Scientist: How does a binder hold a surface where acidic side chains lie among exposed aromatic rings and glycine-containing loops? It has to accommodate charge, cover hydrophobic patches and satisfy backbone polar groups all at once. The site belongs to a cysteine-rich CPCC domain-containing protein from Burkholderiaceae, and the binder is a nanobody.

The target sequence is: MDLEYQCNCCDYFTVDARGEWEICPVCFWEDDGFGLDDLDSWSGANHGLTLRQARANFARIGACCEAMRSKVLPVEERGRYRYVPRQV

The starting nanobody is: QLQLVESGGGLVQAGGSMRLSCAASRNIDGFYMGWHRQAPGKQRELVAKIEDFKTRYADSVKGRFTISRDNTKNTVYLQMNSLKVEDTAVYYCAAWDDDTRELYWGQGTQVTVSS

Predicted complex (target, then binder):
């Protein structure tokens, strides 16, 4: 798949429309449309997580938060999406 | 099912103000609400969201636009001040039911800002 929008939590291209509350299948971040220029505002759609927290969680446990670990796409299946890591 | 109807759009001079309304067909308690806009030849873009009572705005409208909700009237508003020609677009109301994972859109209202 070659989706147009990069998930702001995990940096995989998993979102087909920005800001429509789509769930990223890789990390389970709910795309509220706010990005890396706003890392420290809490997200209502993600139950109070900030992107800074979620990106750190993804790096550590492969999900946007602990509660979503059992729901995320397994690492070996993530290659179906384009991935371009970003520095924050 | 949830139906959303936007109203309040029209022609306004740059520097002016306008308030958009989004009337919902039923109770919107528990919905996350938002406004998006699409200018000709451009991608639809996020303008503002209200999730519970947390408001957030796109950088291009911060300090000029205010999203609010009145759950007793099942209505969401977008107050637009200091309008610019660049704000010309069709404005869409969006509602998200986080429990059922269902997204609803209105049909849009045209806002045209003339210089």
């Amino acid at each position: 798949m070659d989706l147009e929008y990069q998930c702001n939590c995990c940096d995989y291209f998993t979102v087909d429309a920005r800001g429509e509350w789509e769930i990223c299948p890789v990390c389970f971040w709910e795309d509220d449309g706010f990005g890396l220029d706003d890392l420290d505002s809490w997200s209502g759609a993600n139950h109070g997580l900030t992107l800074r927290q979620a990106r750190a969680n993804f790096a550590r446990i492969g999900a946007c938060c602990e509660a979503m670990r059992s729901k995320v796409l397994p690492v070996e299946e993530r290659g179906r999406y384009r991935y371009v890591p970003r520095q924050v | 099912q949830l139906q959303l109807v936007e109203s309040g759009g029209g022609l306004v001079q740059a520097g002016g103000s306008m308030r958009l309304s989004c009337a919902a067909s039923r109770n919107i308690d528990g919905f996350y609400m938002g406004w998006h806009r699409q200018a000709p030849g451009k991608q639809r873009e996020l303008v503002a969201k209200i999730e519970d009572f947390k408001t957030r705005y796109a950088d291009s409208v911060k300090g000029r636009f205010t999203i609010s909700r009145d759950n007793t009237k099942n209505t969401v508003y977008l107050q637009m001040n200091s309008l610019k020609v660049e704000d010309t677009a069709v404005y869409y109301c969006a509602a998200w039911d986080d429990d059922t994972r269902e997204l609803y859109w209105g049909q849009g209202t045209q806002v045209t800002v003339s210089s």

Colleague: The structures and binding effects here are all computed, and it would take experiments to confirm them. Residues are numbered sequentially along each chain, without an antibody numbering scheme. Each trial is made from the best design so far and compared with it.

Scientist: What happens with G34D+R56W?

Colleague: Predicted binding is greatly reduced. In the starting nanobody, R56 in CDR2 forms salt bridges with target D32 and D38 and rests against target F34, while G34 in CDR1 just grazes target W21. The variant has no reliably modelled pose. Losing a positive charge and adding a negative one could both hurt on an acidic surface, but this trial cannot separate them.

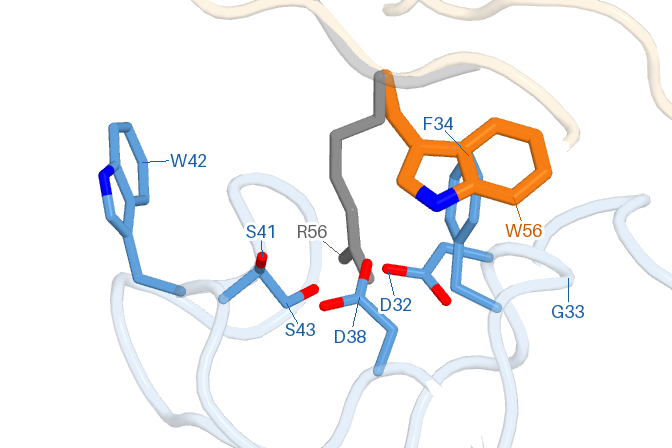
R56W is overlaid on the earlier pose near target D32, F34 and D38, with the old side chain gray, the new one orange and target residues blue. Throughout, dashed lines are the polar contacts of just the one model drawn; some don't hold up in repeat predictions, and the text doesn't count them.

Scientist: And R56L+W96K?

Colleague: That pair is expected to reduce affinity. The binder's W96, in CDR3, lies against target W21 and hydrogen-bonds to target E30. Lysine gives up that aromatic face, and leucine cannot make the salt bridges of R56. Either loss may matter, though the variant's placement is too uncertain to describe new contacts.

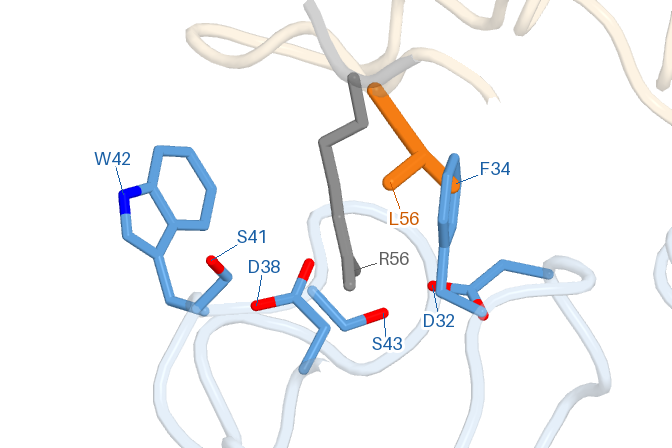
R56L is superimposed on the earlier pose beside target D32, F34 and D38.

Scientist: What about E51W alone?

Colleague: It is strongly disfavored by the calculation. E51 in CDR2 hydrogen-bonds to target W21 and to the backbone of target G44 and A45, fitting closely against that loop despite the like charge of target D32 nearby. No dependable pose emerges with tryptophan. I infer that a bulky ring cannot replace a carboxylate that accepts those hydrogen bonds.

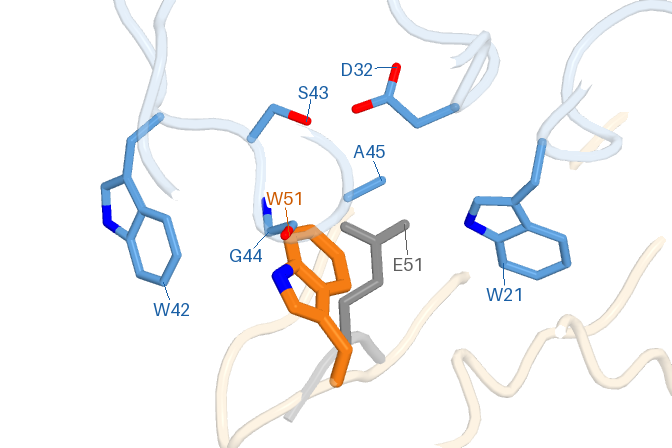
E51W is laid onto the earlier pose among target W21, D32, G44 and A45.

Scientist: How does R56F fare?

Colleague: Predicted binding is sharply reduced, and here position 56 is changed by itself. Phenylalanine could in principle lie against target F34 as arginine does, but it offers no charge to target D32 and D38. The complex is not modelled with confidence, so blaming the missing salt bridges is an inference.

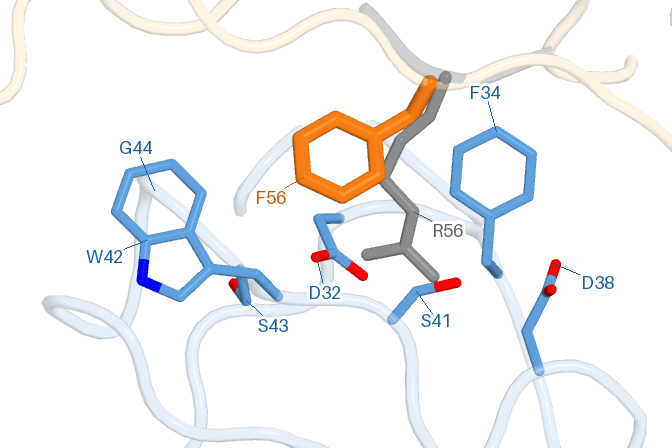
R56F is shown with target D32, F34, D38 and W42.

Scientist: What does K54W+L103H do?

Colleague: It is expected to reduce affinity substantially. K54 in CDR2 leans on target W42, and L103 in CDR3 sits against target E20 and W21. The mutations put a large ring at the first position and a more polar one at the second. Without a trustworthy pose, I cannot tell whether bulk, polarity or both are responsible.

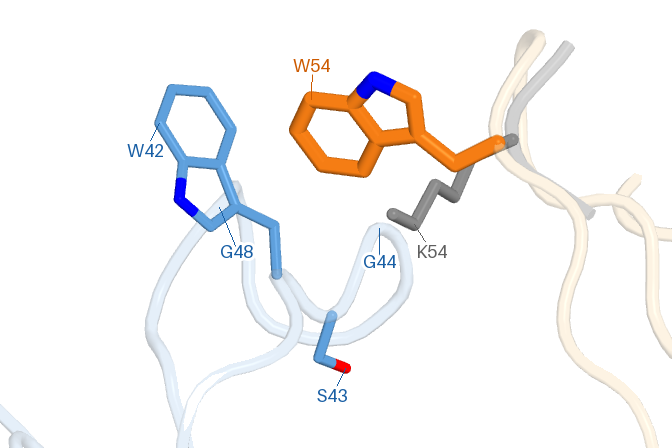
K54W appears beside target W42, S43 and G44.

Scientist: What is the result for R56Y?

Colleague: The calculation strongly disfavors it and gives no settled binding arrangement. Tyrosine has a hydroxyl that could hydrogen-bond to a carboxylate, but it is neutral. That seems a poor substitute for an arginine bridging target D32 and D38.

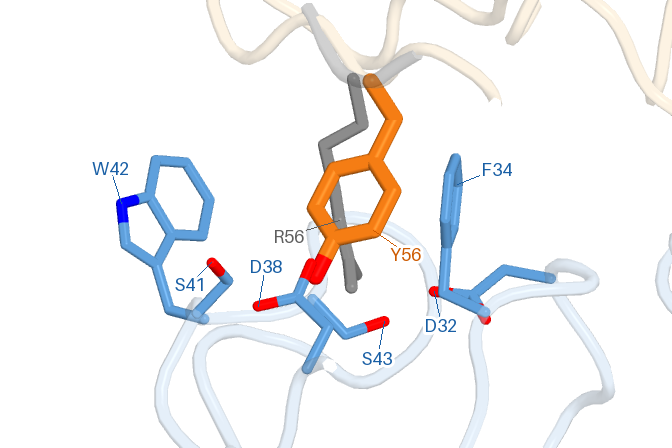
R56Y is placed on the earlier pose near target D32, F34 and D38.

Scientist: And W96I?

Colleague: Predicted binding is much reduced. Isoleucine has neither the broad ring that meets target W21 nor the NH group that bonds to target E30. The variant cannot be placed reliably, however, so the contacts do not establish which difference matters, if either.

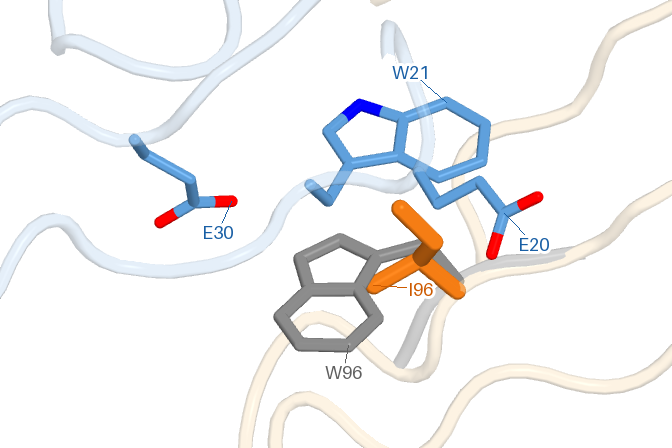
W96I is overlaid on the earlier pose with target E20, W21 and E30.

Scientist: What comes of G30N+K54V?

Colleague: Predicted binding is greatly improved, and this becomes the best design so far. At binder position 54, lysine's contact with target W42 gives way to valine's contact with target G44. Position 30, in CDR1, has no persistent target contact before or after. Elsewhere, binder R101 loses its salt bridge to target E30. A compact valine may suit the target loop, or asparagine may influence the shape of CDR1, but neither mutation can take the credit alone. Both are carried forward.

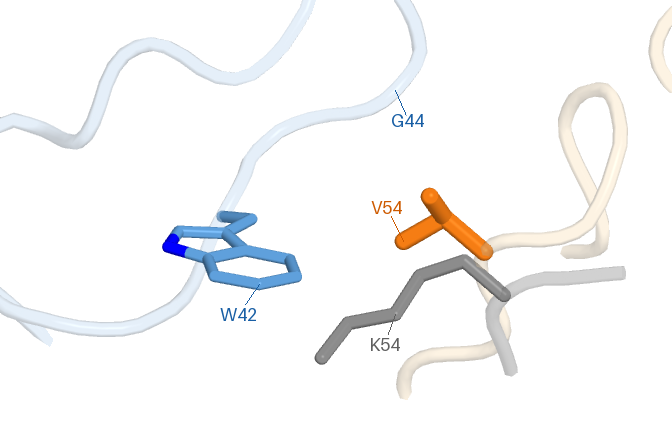
K54V is shown next to target W42 and G44.

Scientist: On that background, what does A58I do?

Colleague: It is expected to enhance affinity, so it is kept too. This CDR2 position only brushes target F34, whether it holds alanine or isoleucine. More hydrophobic surface near a phenyl ring is chemically reasonable, but the contacts do not explain the gain.

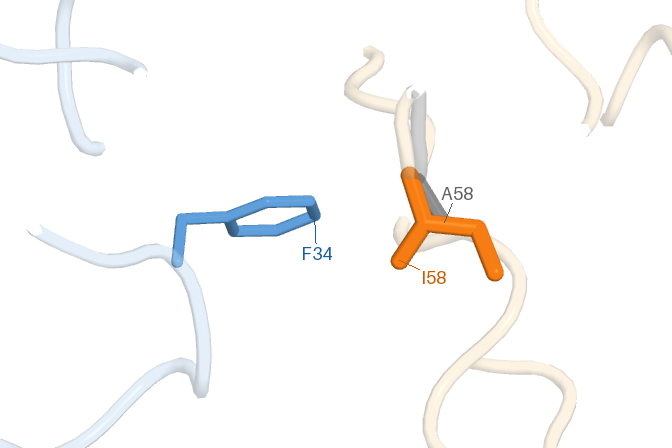
A58I is drawn with target F34.

Scientist: How about F53G+R56D?

Colleague: The pair is heavily disfavored by the calculation. F53 in CDR2 makes no lasting target contact, although glycine there could loosen the loop. Aspartate at 56 reverses the charge that pairs with target D32 and D38. Repulsion is plausible, but there is no credible pose to inspect and the two effects are entangled.

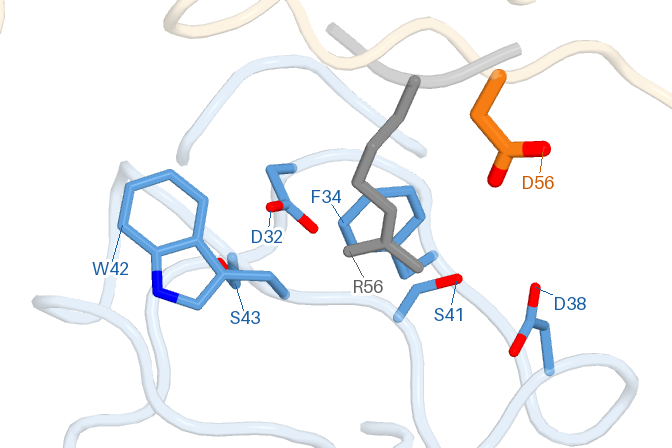
R56D is shown among target D32, F34 and D38.

Scientist: What happens with W96V?

Colleague: Predicted binding is essentially unchanged, and the mutation is not kept. Valine still contacts target W21 but loses the hydrogen bond to target E30, while binder R101 gains one to the backbone of target W21. Those changes may offset each other. Tryptophan is thus dispensable in this design. W96I is made from the starting design, so its different result could reflect the background as well as the side chain.

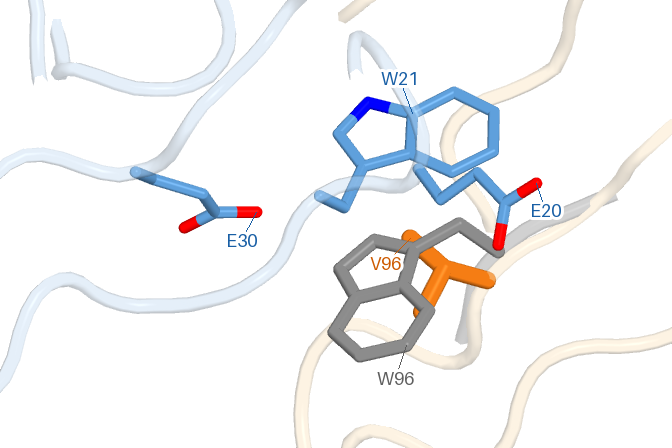
W96V appears with target E20, W21 and E30.

Scientist: And D98T+L103F?

Colleague: A large reduction in affinity is expected. D98 in CDR3 sits near the like charge of target E30, whereas threonine there makes no regular contact. Phenylalanine at 103 meets target E20 and W21 just as leucine does, but binder A94 loses its contact with W21. The larger ring may disturb the local fit, though neither mutation is isolated. Removing an apparent repulsion does not guarantee a better prediction.

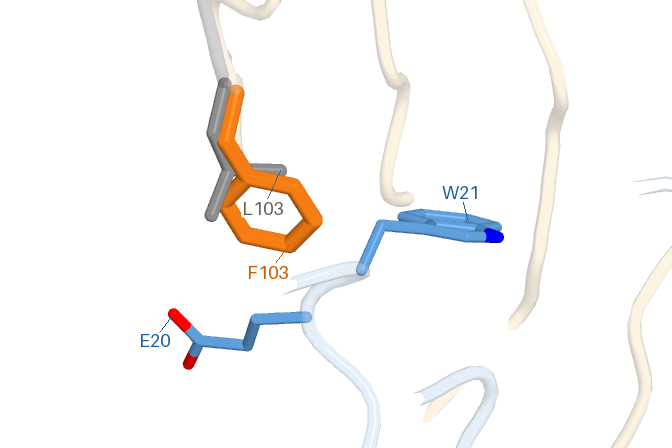
L103F is shown beside target E20 and W21.

Scientist: What does W96L give?

Colleague: It is favored by the calculation and joins G30N, K54V and A58I in the best design so far. Leucine stays against target W21 and gives up the hydrogen bond to target E30, and binder R101 gains a hydrogen bond to the W21 backbone. Valine makes the same exchange with no benefit, so that new bond is not a sufficient explanation. Leucine branches farther from the backbone than valine or isoleucine, and I suspect its shape fits W21 better.

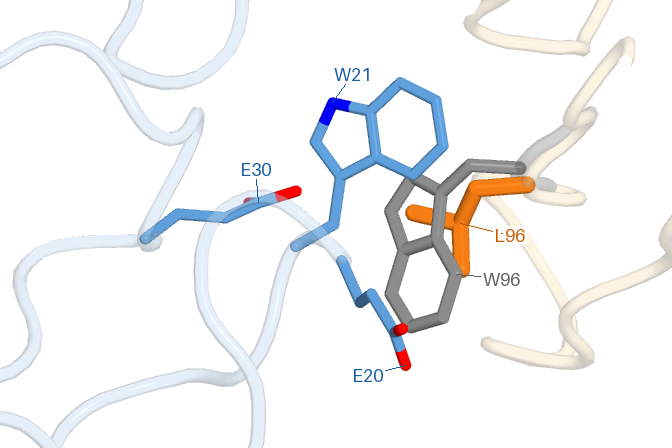
W96L is drawn alongside target E20, W21 and E30.

Scientist: How does R56S compare with that design?

Colleague: Predicted binding is greatly reduced. Arginine here pairs with target D32 and D38 and touches target F34 and S41. Serine keeps the F34 contact and hydrogen-bonds to the backbone of target W42, but the salt bridges disappear. Binder K62 also loses its salt bridge to D38, and binder E51 comes into contact with D32. A new hydrogen bond apparently cannot make up for taking positive partners away from these acids.

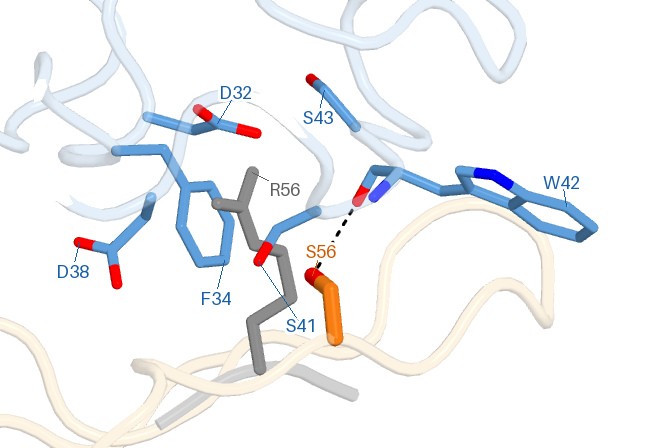
R56S is shown with target D32, F34, D38 and W42.

Scientist: What about E51T?

Colleague: The calculation disfavors it by a wide margin. Threonine still touches target G44, but loses the contact with target A45 and the hydrogen bonds to target W21 and the loop backbone. It also removes the like charge near target D32. Together with E51W, this suggests that glutamate's reach and hydrogen bonding are worth more than that repulsion costs.

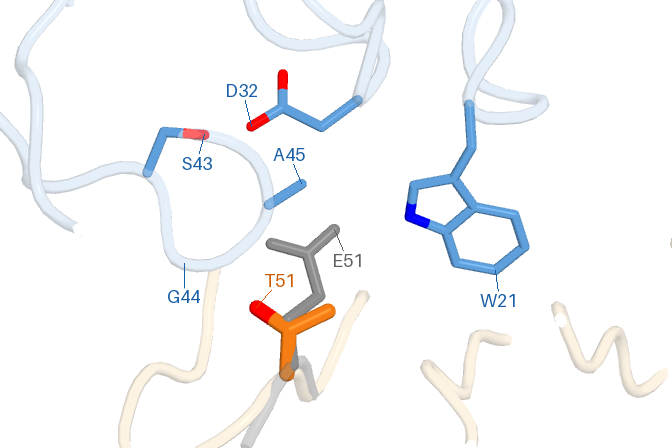
E51T appears among target W21, D32, G44 and A45.

Scientist: And M33V?

Colleague: Predicted binding stays about the same, so methionine remains. Either residue at this CDR1 position makes only glancing contact with target W21. Elsewhere, binder K49 loses contact with target F34, binder R56 with target S41, and binder K62 no longer pairs with target D38. Those interactions appear less critical, which suggests the K62 loss is not the main problem in R56S.

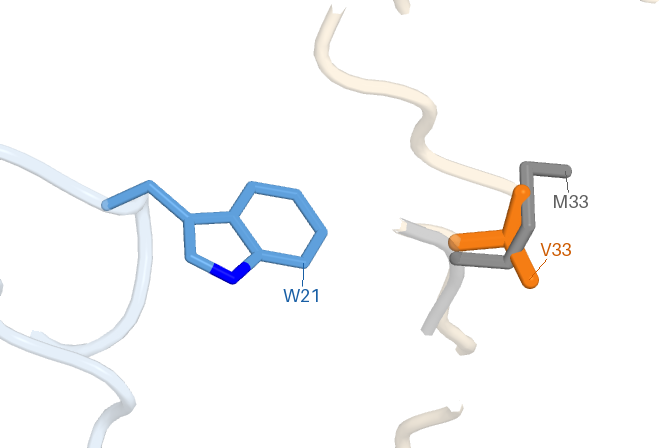
M33V is drawn near target W21.

Scientist: What does Y32G+R56K do?

Colleague: It is expected to reduce affinity severely. Y32 in CDR1 covers target W21 and A45, and glycine removes that side chain entirely. Lysine preserves the charge at 56 but lacks the flat, branched group with which arginine engages target D32 and D38. The pose is unresolved and both mutations arrive together, so whether lysine alone would serve remains open.

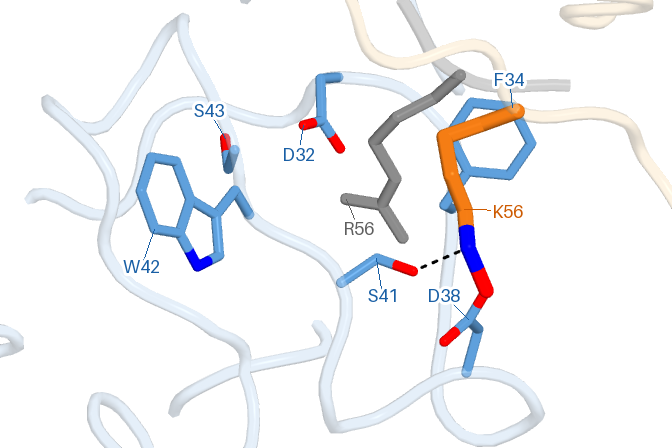
R56K is shown beside target D32, F34, D38 and S41.

Scientist: Which design ranks best overall?

Colleague: The one carrying G30N+K54V+A58I+W96L. Its predicted binding is greatly improved over the start, and its interface is modelled with confidence.

Its sequence is: QLQLVESGGGLVQAGGSMRLSCAASRNIDNFYMGWHRQAPGKQRELVAKIEDFVTRYIDSVKGRFTISRDNTKNTVYLQMNSLKVEDTAVYYCAALDDDTRELYWGQGTQVTVSS

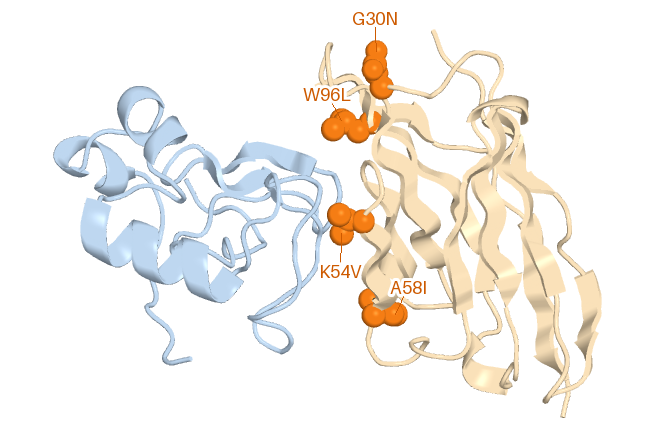
The whole final complex has the target in pale blue and the binder in pale orange, with the side chains of G30N, K54V, A58I and W96L as orange spheres.

Scientist: So what does this target want from a binder?

Colleague: The predictions most clearly favor two charged residues in CDR2. Arginine at 56 pairs with target D32 and D38 while lying against F34. Glutamate at 51 hydrogen-bonds to target W21 and the backbone of G44 and A45.

Around target W21, the favored design places binder Y32, A94, L96 and L103, with leucine the preferred residue of those tried at 96. The predictions also favor isoleucine at 58, and valine at 54 together with asparagine at 30. Binder K49 bonds to the target backbone, and binder R44 and R101 form salt bridges with target E20 and E30 respectively in the final model, though no trial mutates those positions.

The changes to avoid, on these predictions, are aromatic residues or serine at 56, and tryptophan or threonine at 51. Isoleucine at 96 is disfavored at least in the starting background, and rings at 103 are suspect, although they appear only in paired mutations. Above all, the calculations favor keeping the salt bridges at 56 and the hydrogen bonds at 51, even with a like charge nearby, while adjusting the hydrophobic shapes around them.